# Reshaping a nanobody against a pyridoxamine 5'-phosphate oxidase-like protein

The starting design was a 120-residue nanobody that lay across a mixed helix, strand and loop surface of its target, a pyridoxamine 5'-phosphate oxidase N-terminal domain-containing protein from the Terrabacteria group. All structures and binding effects here were computed, and none was tested experimentally.

Target sequence: MSEPGSFGLLEGHRYMRLTTFRRSGEAVPTTVWFALVEGRAYVFTSANSGKAKRIRNNPHVTLKPSNFRGRPRARSSVEAEARLMDKNEEEMPNRAIDQKYGWQYRLFNYVLGLPKNPPEHVFLELRPTGDPG

Starting nanobody, numbered sequentially rather than by an antibody scheme: QVQLVETGGGLVQAGGSLRLSCAASGNLSNVIVMGWFRQAPGKQRELVAAISRGGRTTYADSVKGRFTISRDNTKGSVYLQMNSLKPEDTAVYYCAAGETRGGYPLEFYWGRGTQVTVSS

The predicted pose of the binder on its target:
Amino acid sequence: MSEPGSFGLLEGHRYMRLTTFRRSGEAVPTTVWFALVEGRAYVFTSANSGKAKRIRNNPHVTLKPSNFRGRPRARSSVEAEARLMDKNEEEMPNRAIDQKYGWQYRLFNYVLGLPKNPPEHVFLELRPTGDPG
Amino acid sequence: QVQLVETGGGLVQAGGSLRLSCAASGNLSNVIVMGWFRQAPGKQRELVAAISRGGRTTYADSVKGRFTISRDNTKGSVYLQMNSLKPEDTAVYYCAAGETRGGYPLEFYWGRGTQVTVSS
Repeated sequence: MSEPGSFGLLEGHRYMRLTTFRRSGEAVPTTVWFALVEGRAYVFTSANSGKAKRIRNNPHVTLKPSNFRGRPRARSSVEAEARLMDKNEEEMPNRAIDQKYGWQYRLFNYVLGLPKNPPEHVFLELRPTGDPG
Repeated sequence: QVQLVETGGGLVQAGGSLRLSCAASGNLSNVIVMGWFRQAPGKQRELVAAISRGGRTTYADSVKGRFTISRDNTKGSVYLQMNSLKPEDTAVYYCAAGETRGGYPLEFYWGRGTQVTVSS
């Protein structure tokens, strides 16, 4: 069965394994929080992370539901296109992540904001490959 | 895995003090925050105080000025000094450790909890 443009595999899961790719083609998996909204996925991460840098070079990614430690919870994966969102786009994805993770997200943000020069954050918007923009 | 054990709870009269201790063991390398949460009967679990790996602290408004969180990084222990206790502070107090795995997930390990009862 093929269902192009769907993140149905990710529904009901708390974590996912987001795989980004180096210029060499090497796959680099990381575990992330995510929220699904209207057929798209939103990820909160560091703007200076390796995954953000890799996405700037190659927006193609694969997604697979996982546990917290990154172990897969499905046999298959979903291919997607990622982009880094601008600051003026953050209200909706911030609300979605906050609804899903609640006080854990708020505490994490507080802790990350405590240093004098806190790290920059970014939201990723992920669309299933083949989904009209 | 991270294991957390709370001690120091008990019965105390209003205006009194208690000190809670939380011993943490296991792999703490990815723990970025530890803290205390409480749950009174019929209420949701709420944050009381938290301390980051770097020593920065946050407190619920209801306990500011009365409670102090501190951390011994060499032992992985976290403490909550509770002064000027009120009956409203009566709850089960849980130690928690927030672990991250590089991709911004935060997951908490929880202790069993310790009962604090403040009588009027």

The binder's CDR1, CDR2 and framework covered the target's helical stretch from Trp103 to Leu114. In CDR3, Tyr104 reached the target's Phe44, Thr45, Ser46 and His121, while Pro105, Leu106 and Glu107 lay around its Tyr15, Trp33 and Phe68. Each step was compared with its parent, the best design up to then.

## Step 1: N30G/R101P/L106V

N30G/R101P/L106V was predicted to bind more weakly. In the parent, Asn30 had no stable contact, Arg101 lay against the target's Phe68 and Arg69, and Leu106 touched its Trp33 and Phe108. Proline restricts a loop and valine has less reach than leucine, but the variant could not be placed reliably, so the cause stayed open.

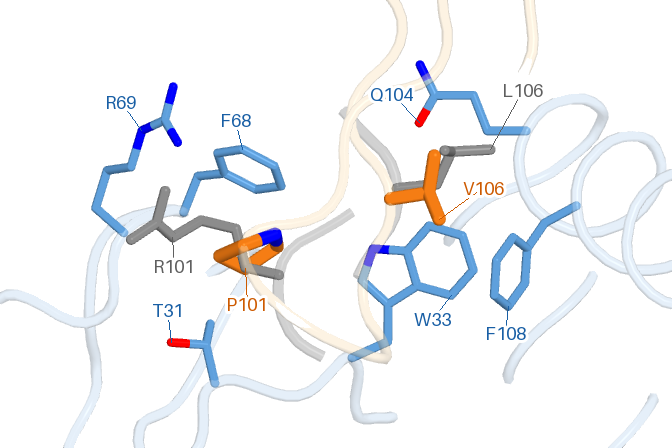
L106V and R101P near the target's Trp33, Phe68 and Arg69, with old side chains gray, new ones orange and target residues blue. Throughout, dashed lines are the polar contacts of just the one model drawn; the text counts only contacts that most of the models share.

## Step 2: T58Y/T100L/F108Y

With T58Y/T100L/F108Y, computed binding fell sharply. Thr58 had touched the target's Tyr110, and Thr100 had only grazed the surface. The binder's Phe108 had sat among the target's Trp103, Gln104 and Leu107, a largely nonpolar spot where an added hydroxyl might be costly. No dependable pose emerged to check this.

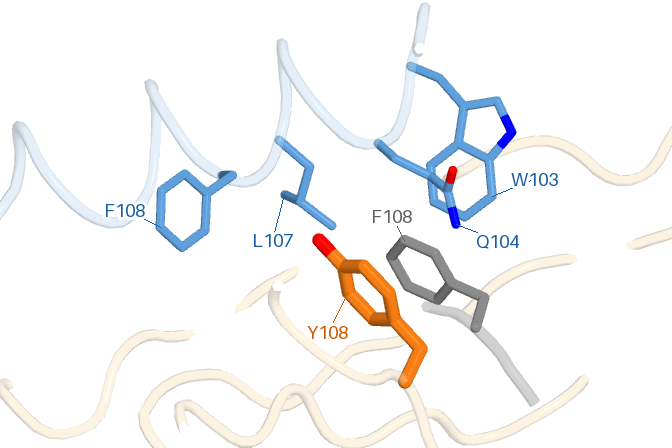
F108Y beside the target's Trp103, Gln104 and Leu107.

## Step 3: T58L/T100D/G103R/Y104H

T58L/T100D/G103R/Y104H left predicted binding about unchanged, and the parent was kept. The pose shifted. His104 touched only the target's Phe108, giving up tyrosine's reach to the strands, and neither Asp100 nor Arg103 found a lasting partner. Leu58, however, met both Leu107 and Tyr110 on the target, and Leu47 reached its Trp103. These helical contacts may have offset the losses.

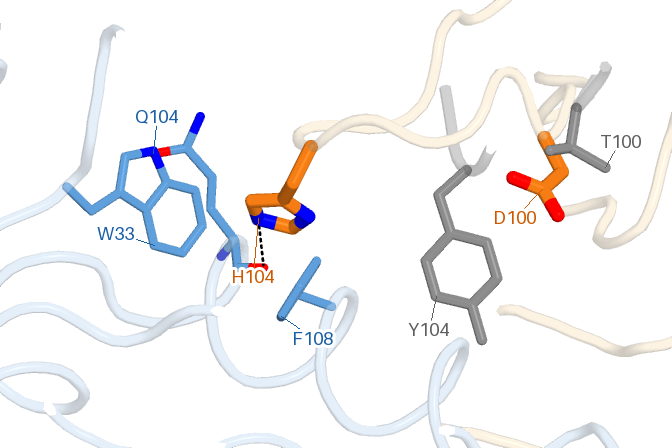
Y104H and T100D near the target's Trp33, Gln104 and Phe108, with the old binder laid onto the new pose.

## Step 4: I32K/A50I/G103L/P105M

I32K/A50I/G103L/P105M was predicted to impair binding. It put a charge where Ile32 had met the target's Phe108, and added bulk where Ala50 had met its Leu107. It also enlarged the noncontacting Gly103 and replaced compact Pro105, which had nestled among the target's Tyr15, Thr31, Trp33 and Phe68. Crowding was plausible, though the new placement was uncertain.

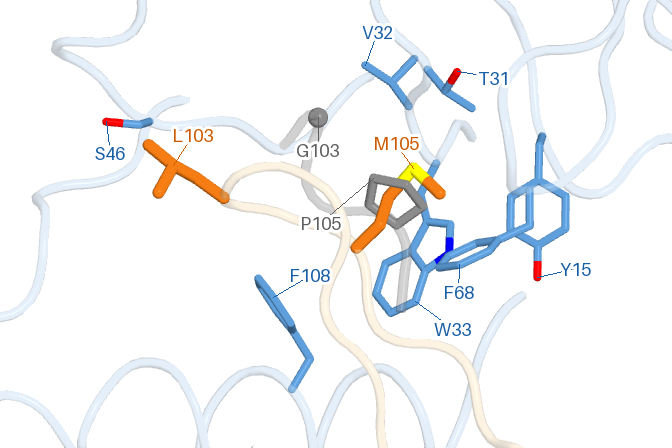
P105M and G103L with the target's Tyr15, Thr31, Trp33 and Phe68.

## Step 5: T100I/Y104F/P105K/E107L

Computed binding went down steeply for T100I/Y104F/P105K/E107L, and no convincing complex was found. Besides changing the peripheral Thr100, the mutations removed the groups through which Tyr104 and Glu107 had hydrogen bonded to the target's His121 and Tyr15. Lys105 also brought a long, charged chain to proline's aromatic surroundings. Their separate effects could not be resolved.

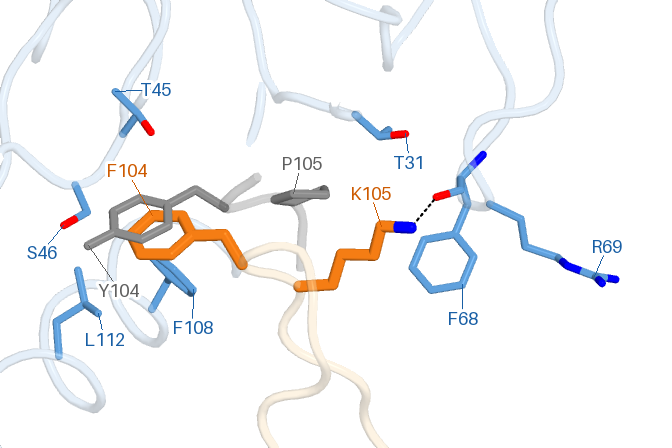
Y104F and P105K near the target's Thr31, Thr45, Ser46 and Phe68.

## Step 6: R101G/Y104S/L106N/E107D

R101G/Y104S/L106N/E107D was predicted to bind much more weakly. The variant had no trustworthy pose, but it plainly offered less surface. It lost the arginine beside the target's Phe68, the ring beside its Phe44 and the nonpolar leucine beside its Trp33, and it shortened the acid that had reached its Tyr15.

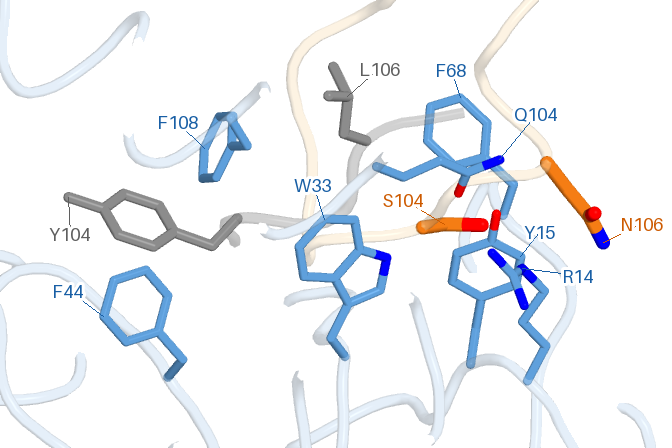
Y104S and L106N near the target's Trp33, Phe44 and Phe108, with the variant laid onto the earlier design's pose.

## Step 7: R101H/L106A/E107P

For R101H/L106A/E107P, computed binding went down. His101 and Ala106 offered shorter side chains toward the target's Phe68 and Trp33, respectively. Pro107 could not reproduce glutamate's hydrogen bond to the target's Tyr15 and may have strained the loop. With the binder's position unsettled, no single mutation could be blamed.

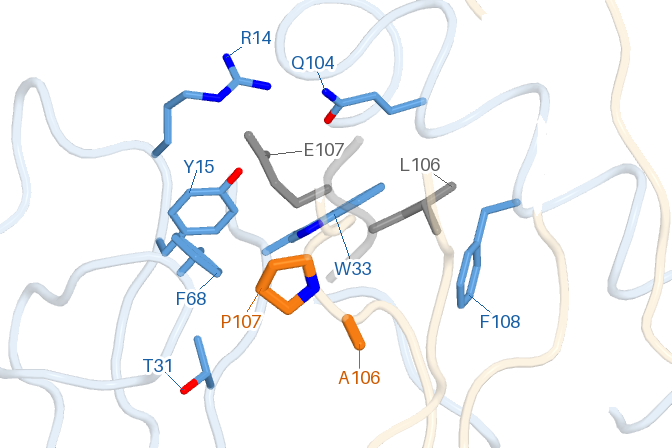
E107P and L106A beside the target's Tyr15, Trp33 and Phe68.

## Step 8: E99I/R101Q/Y104W

E99I/R101Q/Y104W was predicted to weaken binding. Glu99 and Arg101, both beside the target's Phe68, lost their charges. Trp104 may have been too broad for the space tyrosine occupied between the target's strands and its Leu112, although the modeled arrangement was too doubtful to tell.

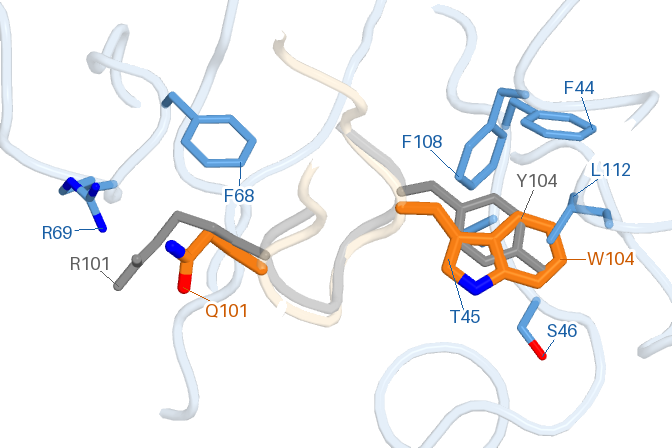
Y104W and R101Q with the target's Phe44, Phe68, Arg69 and Leu112.

## Step 9: G103W/P105T/L106A

G103W/P105T/L106A was predicted to bind more tightly and became the parent. Thr105 stayed close to the target's Tyr15, Thr31 and Phe68, added Val32, and hydrogen bonded to the backbone of Thr31 and Trp33, as proline could not. Ala106 kept leucine's partners, while its backbone formed hydrogen bonds to the target's Tyr15 and Trp33.

The binder's Trp103 had no consistent contact, and Tyr104 lost touch with the target's Phe108. The gain probably came from polar anchoring of the loop. L106A had also appeared in step 7, so its value could depend on its neighbors.

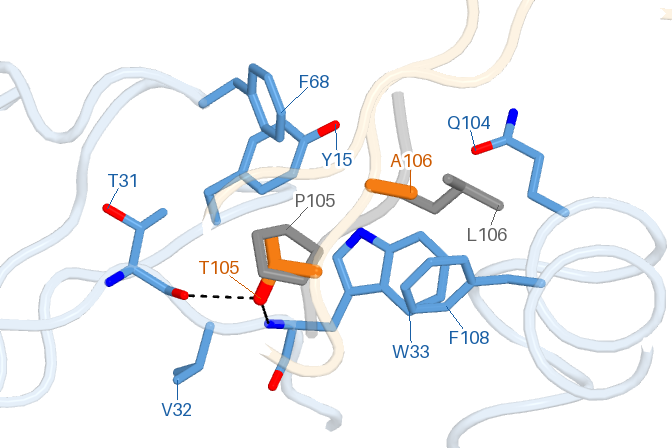
P105T and L106A against the target's Tyr15, Thr31, Val32 and Trp33.

## Step 10: R56I/T58M/A106M/E107M

R56I/T58M/A106M/E107M was predicted to impair binding. Ile56 and Met58 preserved the contacts with the target's Leu114 and Tyr110. In CDR3, however, positions 105 and 106 lost their hydrogen bonds to the target's Trp33, and Met107 lacked glutamate's bond to its Tyr15. The larger residue at 106 may have unseated the loop.

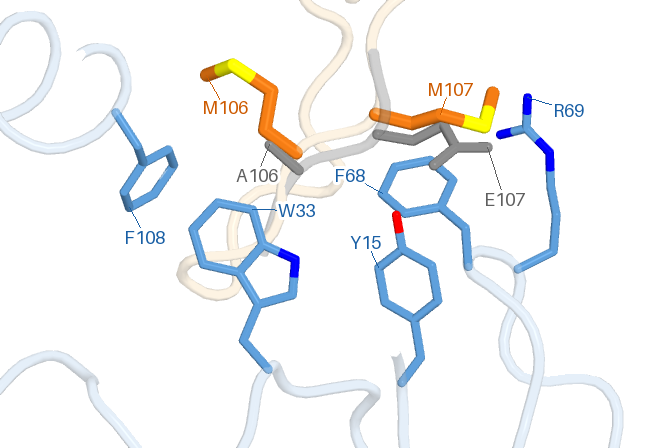
A106M and E107M near the target's Tyr15, Trp33 and Phe68.

## Step 11: E99M/R101G/A106M

Computed binding dropped with E99M/R101G/A106M. Met99 gave up the salt bridge that Glu99 made with the target's Arg69 in this parent. Gly101 relieved a close approach of like charges to Arg69, but sacrificed a hydrogen bond to that residue's backbone and most of the contact with Phe68. Met106 still touched the target's Trp33 and Phe108, yet made neither of alanine's backbone hydrogen bonds.

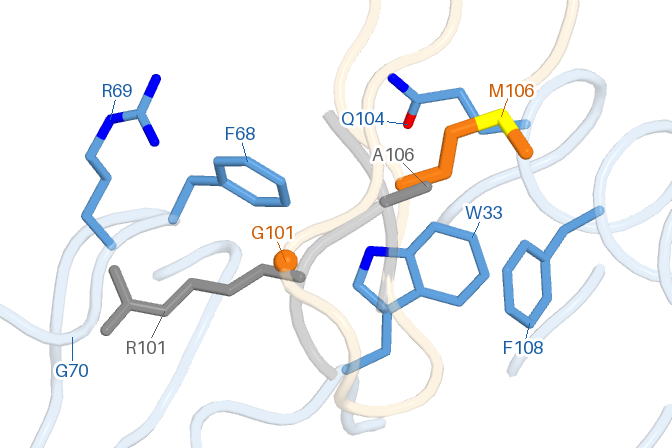
A106M and R101G near the target's Trp33, Phe68 and Arg69.

## Step 12: T58I/Y104F/E107L/Y109W

T58I/Y104F/E107L/Y109W was predicted to bind far more weakly. Ile58 still met the target's Tyr110, and Phe104 kept tyrosine's neighbors. What disappeared were the hydrogen bonds from binder positions 104, 107 and 109 to the target's His121, Tyr15 and Arg69, respectively. Losing them together, with no new polar partner, may explain the drop.

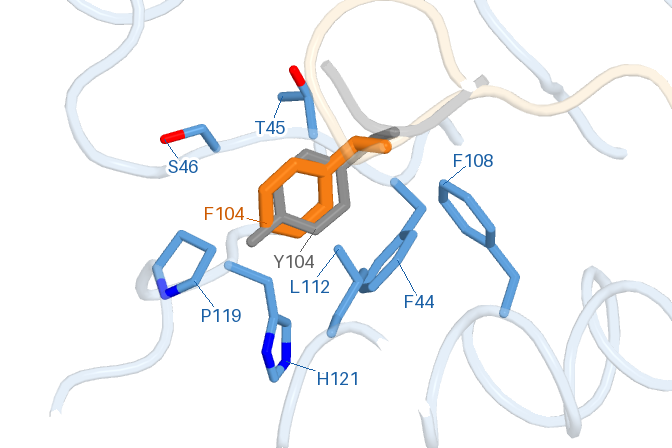
Y104F among the target's Phe44, Thr45, Ser46, Leu112 and His121.

## Step 13: T100K/R101V/G102D/E107K

T100K/R101V/G102D/E107K was predicted to improve binding and was carried forward. Where Gly102 had made no contact, Asp102 formed a salt bridge with the target's Lys51. Val101 lay against the target's Thr31 and Phe68, dropping both the hydrogen bond and the charge repulsion at Arg69. Lys100 and Lys107 kept contact with the target's Phe108 and Phe68, respectively, and the binder's Trp103 now reached Ser46 and Ser49.

Better charge matching probably outweighed the lost hydrogen bonds, which included those from Glu107 to the target's Tyr15 and from Thr105 to its Thr31.

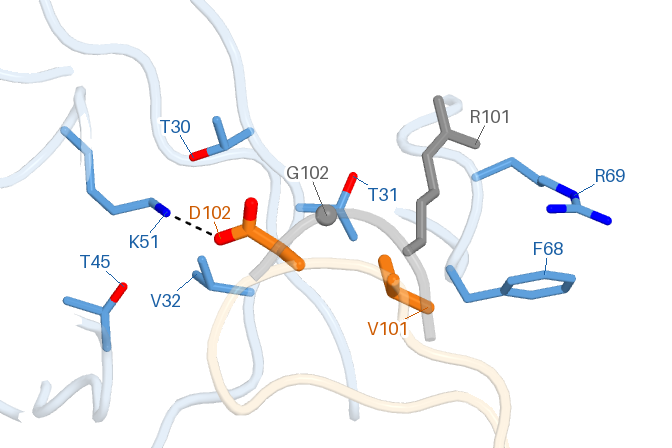
R101V and G102D with the target's Thr31, Lys51, Phe68 and Arg69.

## Step 14: S52A/T58I/Y104F

With S52A/T58I/Y104F, computed binding went up, making this the new parent. Ala52 and Ile58 kept their partners, the target's Val111 and Tyr110, but offered them wholly nonpolar side chains. Phe104 held the same site without the hydrogen bond that tyrosine had by then made to the target's Pro119 backbone. The Phe108 residues of the two chains also came into contact.

A better hydrophobic match was the likely benefit. T58I and Y104F had both been in step 12, so that loss probably depended on the other mutations or the earlier loop.

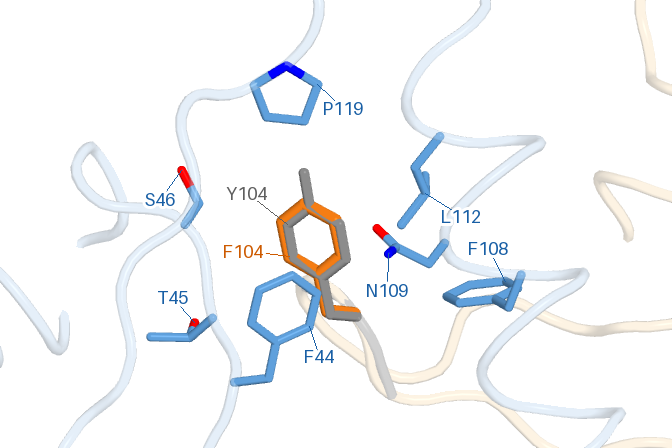
Y104F among the target's Phe44, Thr45, Ser46, Leu112 and Pro119.

## Step 15: I58Y/E99W/T105F

I58Y/E99W/T105F was predicted to impair binding severely. Tyr58 stayed against the target's Tyr110, but Trp99 lost the salt bridge to its Arg69 and found no replacement. Phe105 left the target's Tyr15 and Val32, lost the hydrogen bond to Trp33, and lay instead toward Gln104, Leu107 and Phe108. The ring seemed too large for threonine's niche, and Ile32, Phe37 and Ala52 each lost a helical contact.

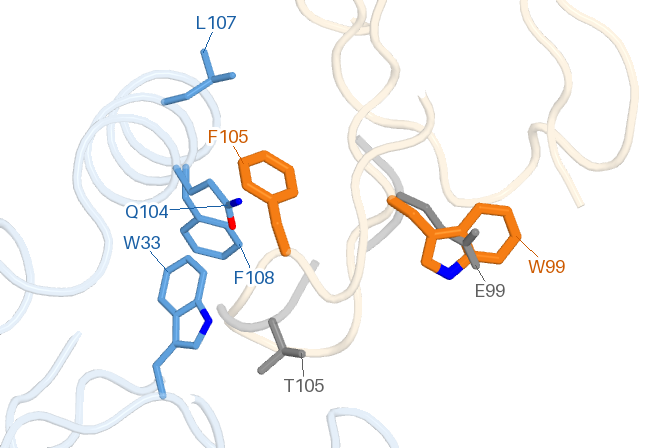
T105F and E99W with the target's Trp33, Gln104, Leu107 and Phe108, the old binder laid onto the new pose.

## Step 16: A50L/T105F/F108Q

A50L/T105F/F108Q was predicted to bind much more weakly, and its position on the target was unresolved. Phe105 again removed the anchoring hydroxyl. Ala50 and the binder's Phe108 had both touched the target's Leu107, so enlarging one and making the other polar may have spoiled that fit.

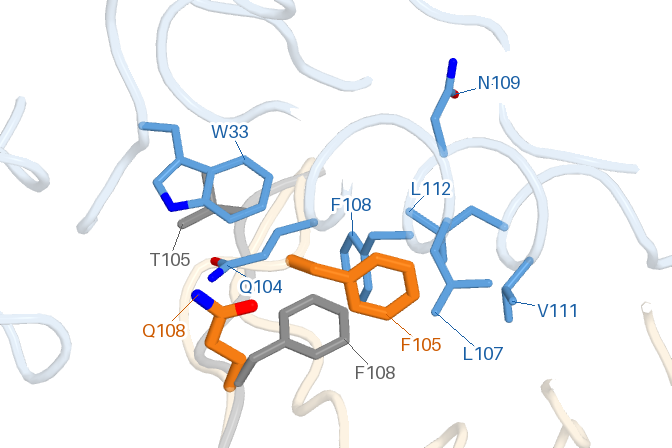
T105F and F108Q near the target's Trp33, Leu107 and Phe108, with the variant laid onto the earlier design's pose.

## The final design

The best design came from step 14 and combined the mutations of steps 9, 13 and 14. It was predicted to bind far more tightly than the start, with a confidently modeled interface.

Final nanobody: QVQLVETGGGLVQAGGSLRLSCAASGNLSNVIVMGWFRQAPGKQRELVAAIARGGRTIYADSVKGRFTISRDNTKGSVYLQMNSLKPEDTAVYYCAAGEKVDWFTAKFYWGRGTQVTVSS

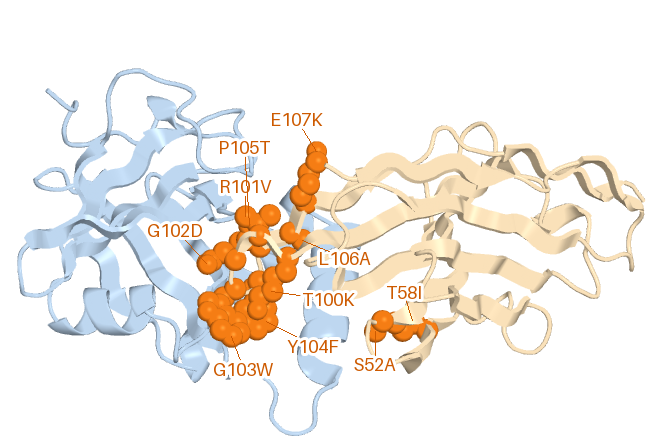
The whole final complex, with the target pale blue, the binder pale orange and side chains that differ from the start as orange spheres.

## What this target wants

The predictions favored nonpolar cover for the target's helical Trp103, Leu107, Phe108, Tyr110 and Val111. The binder supplied it with aliphatic residues at 32, 33, 47 and 58, alanines at 50 and 52, and phenylalanines at 37 and 108.

In CDR3, they favored a six-membered aromatic ring at 104, facing the target's Phe44 and Leu112, with no need for a hydroxyl in the final loop. Beside it, Trp103 covered the target's Ser46 and Ser49. Small Thr105 and Ala106 hydrogen bonded into the target's Tyr15 and Trp33 site. Acids at 99 and 102 paired with the target's Arg69 and Lys51, while uncharged Val101 and Lys107 lay against its Phe68.

The changes to avoid, judging by computed binding, were bulky residues at 50, 105 or 106, tyrosine at 58, polar groups at 108, loss of the acid at 99, and removal of several hydrogen bonds without compensation. Every mutation was made in combination, so these preferences remain inferences.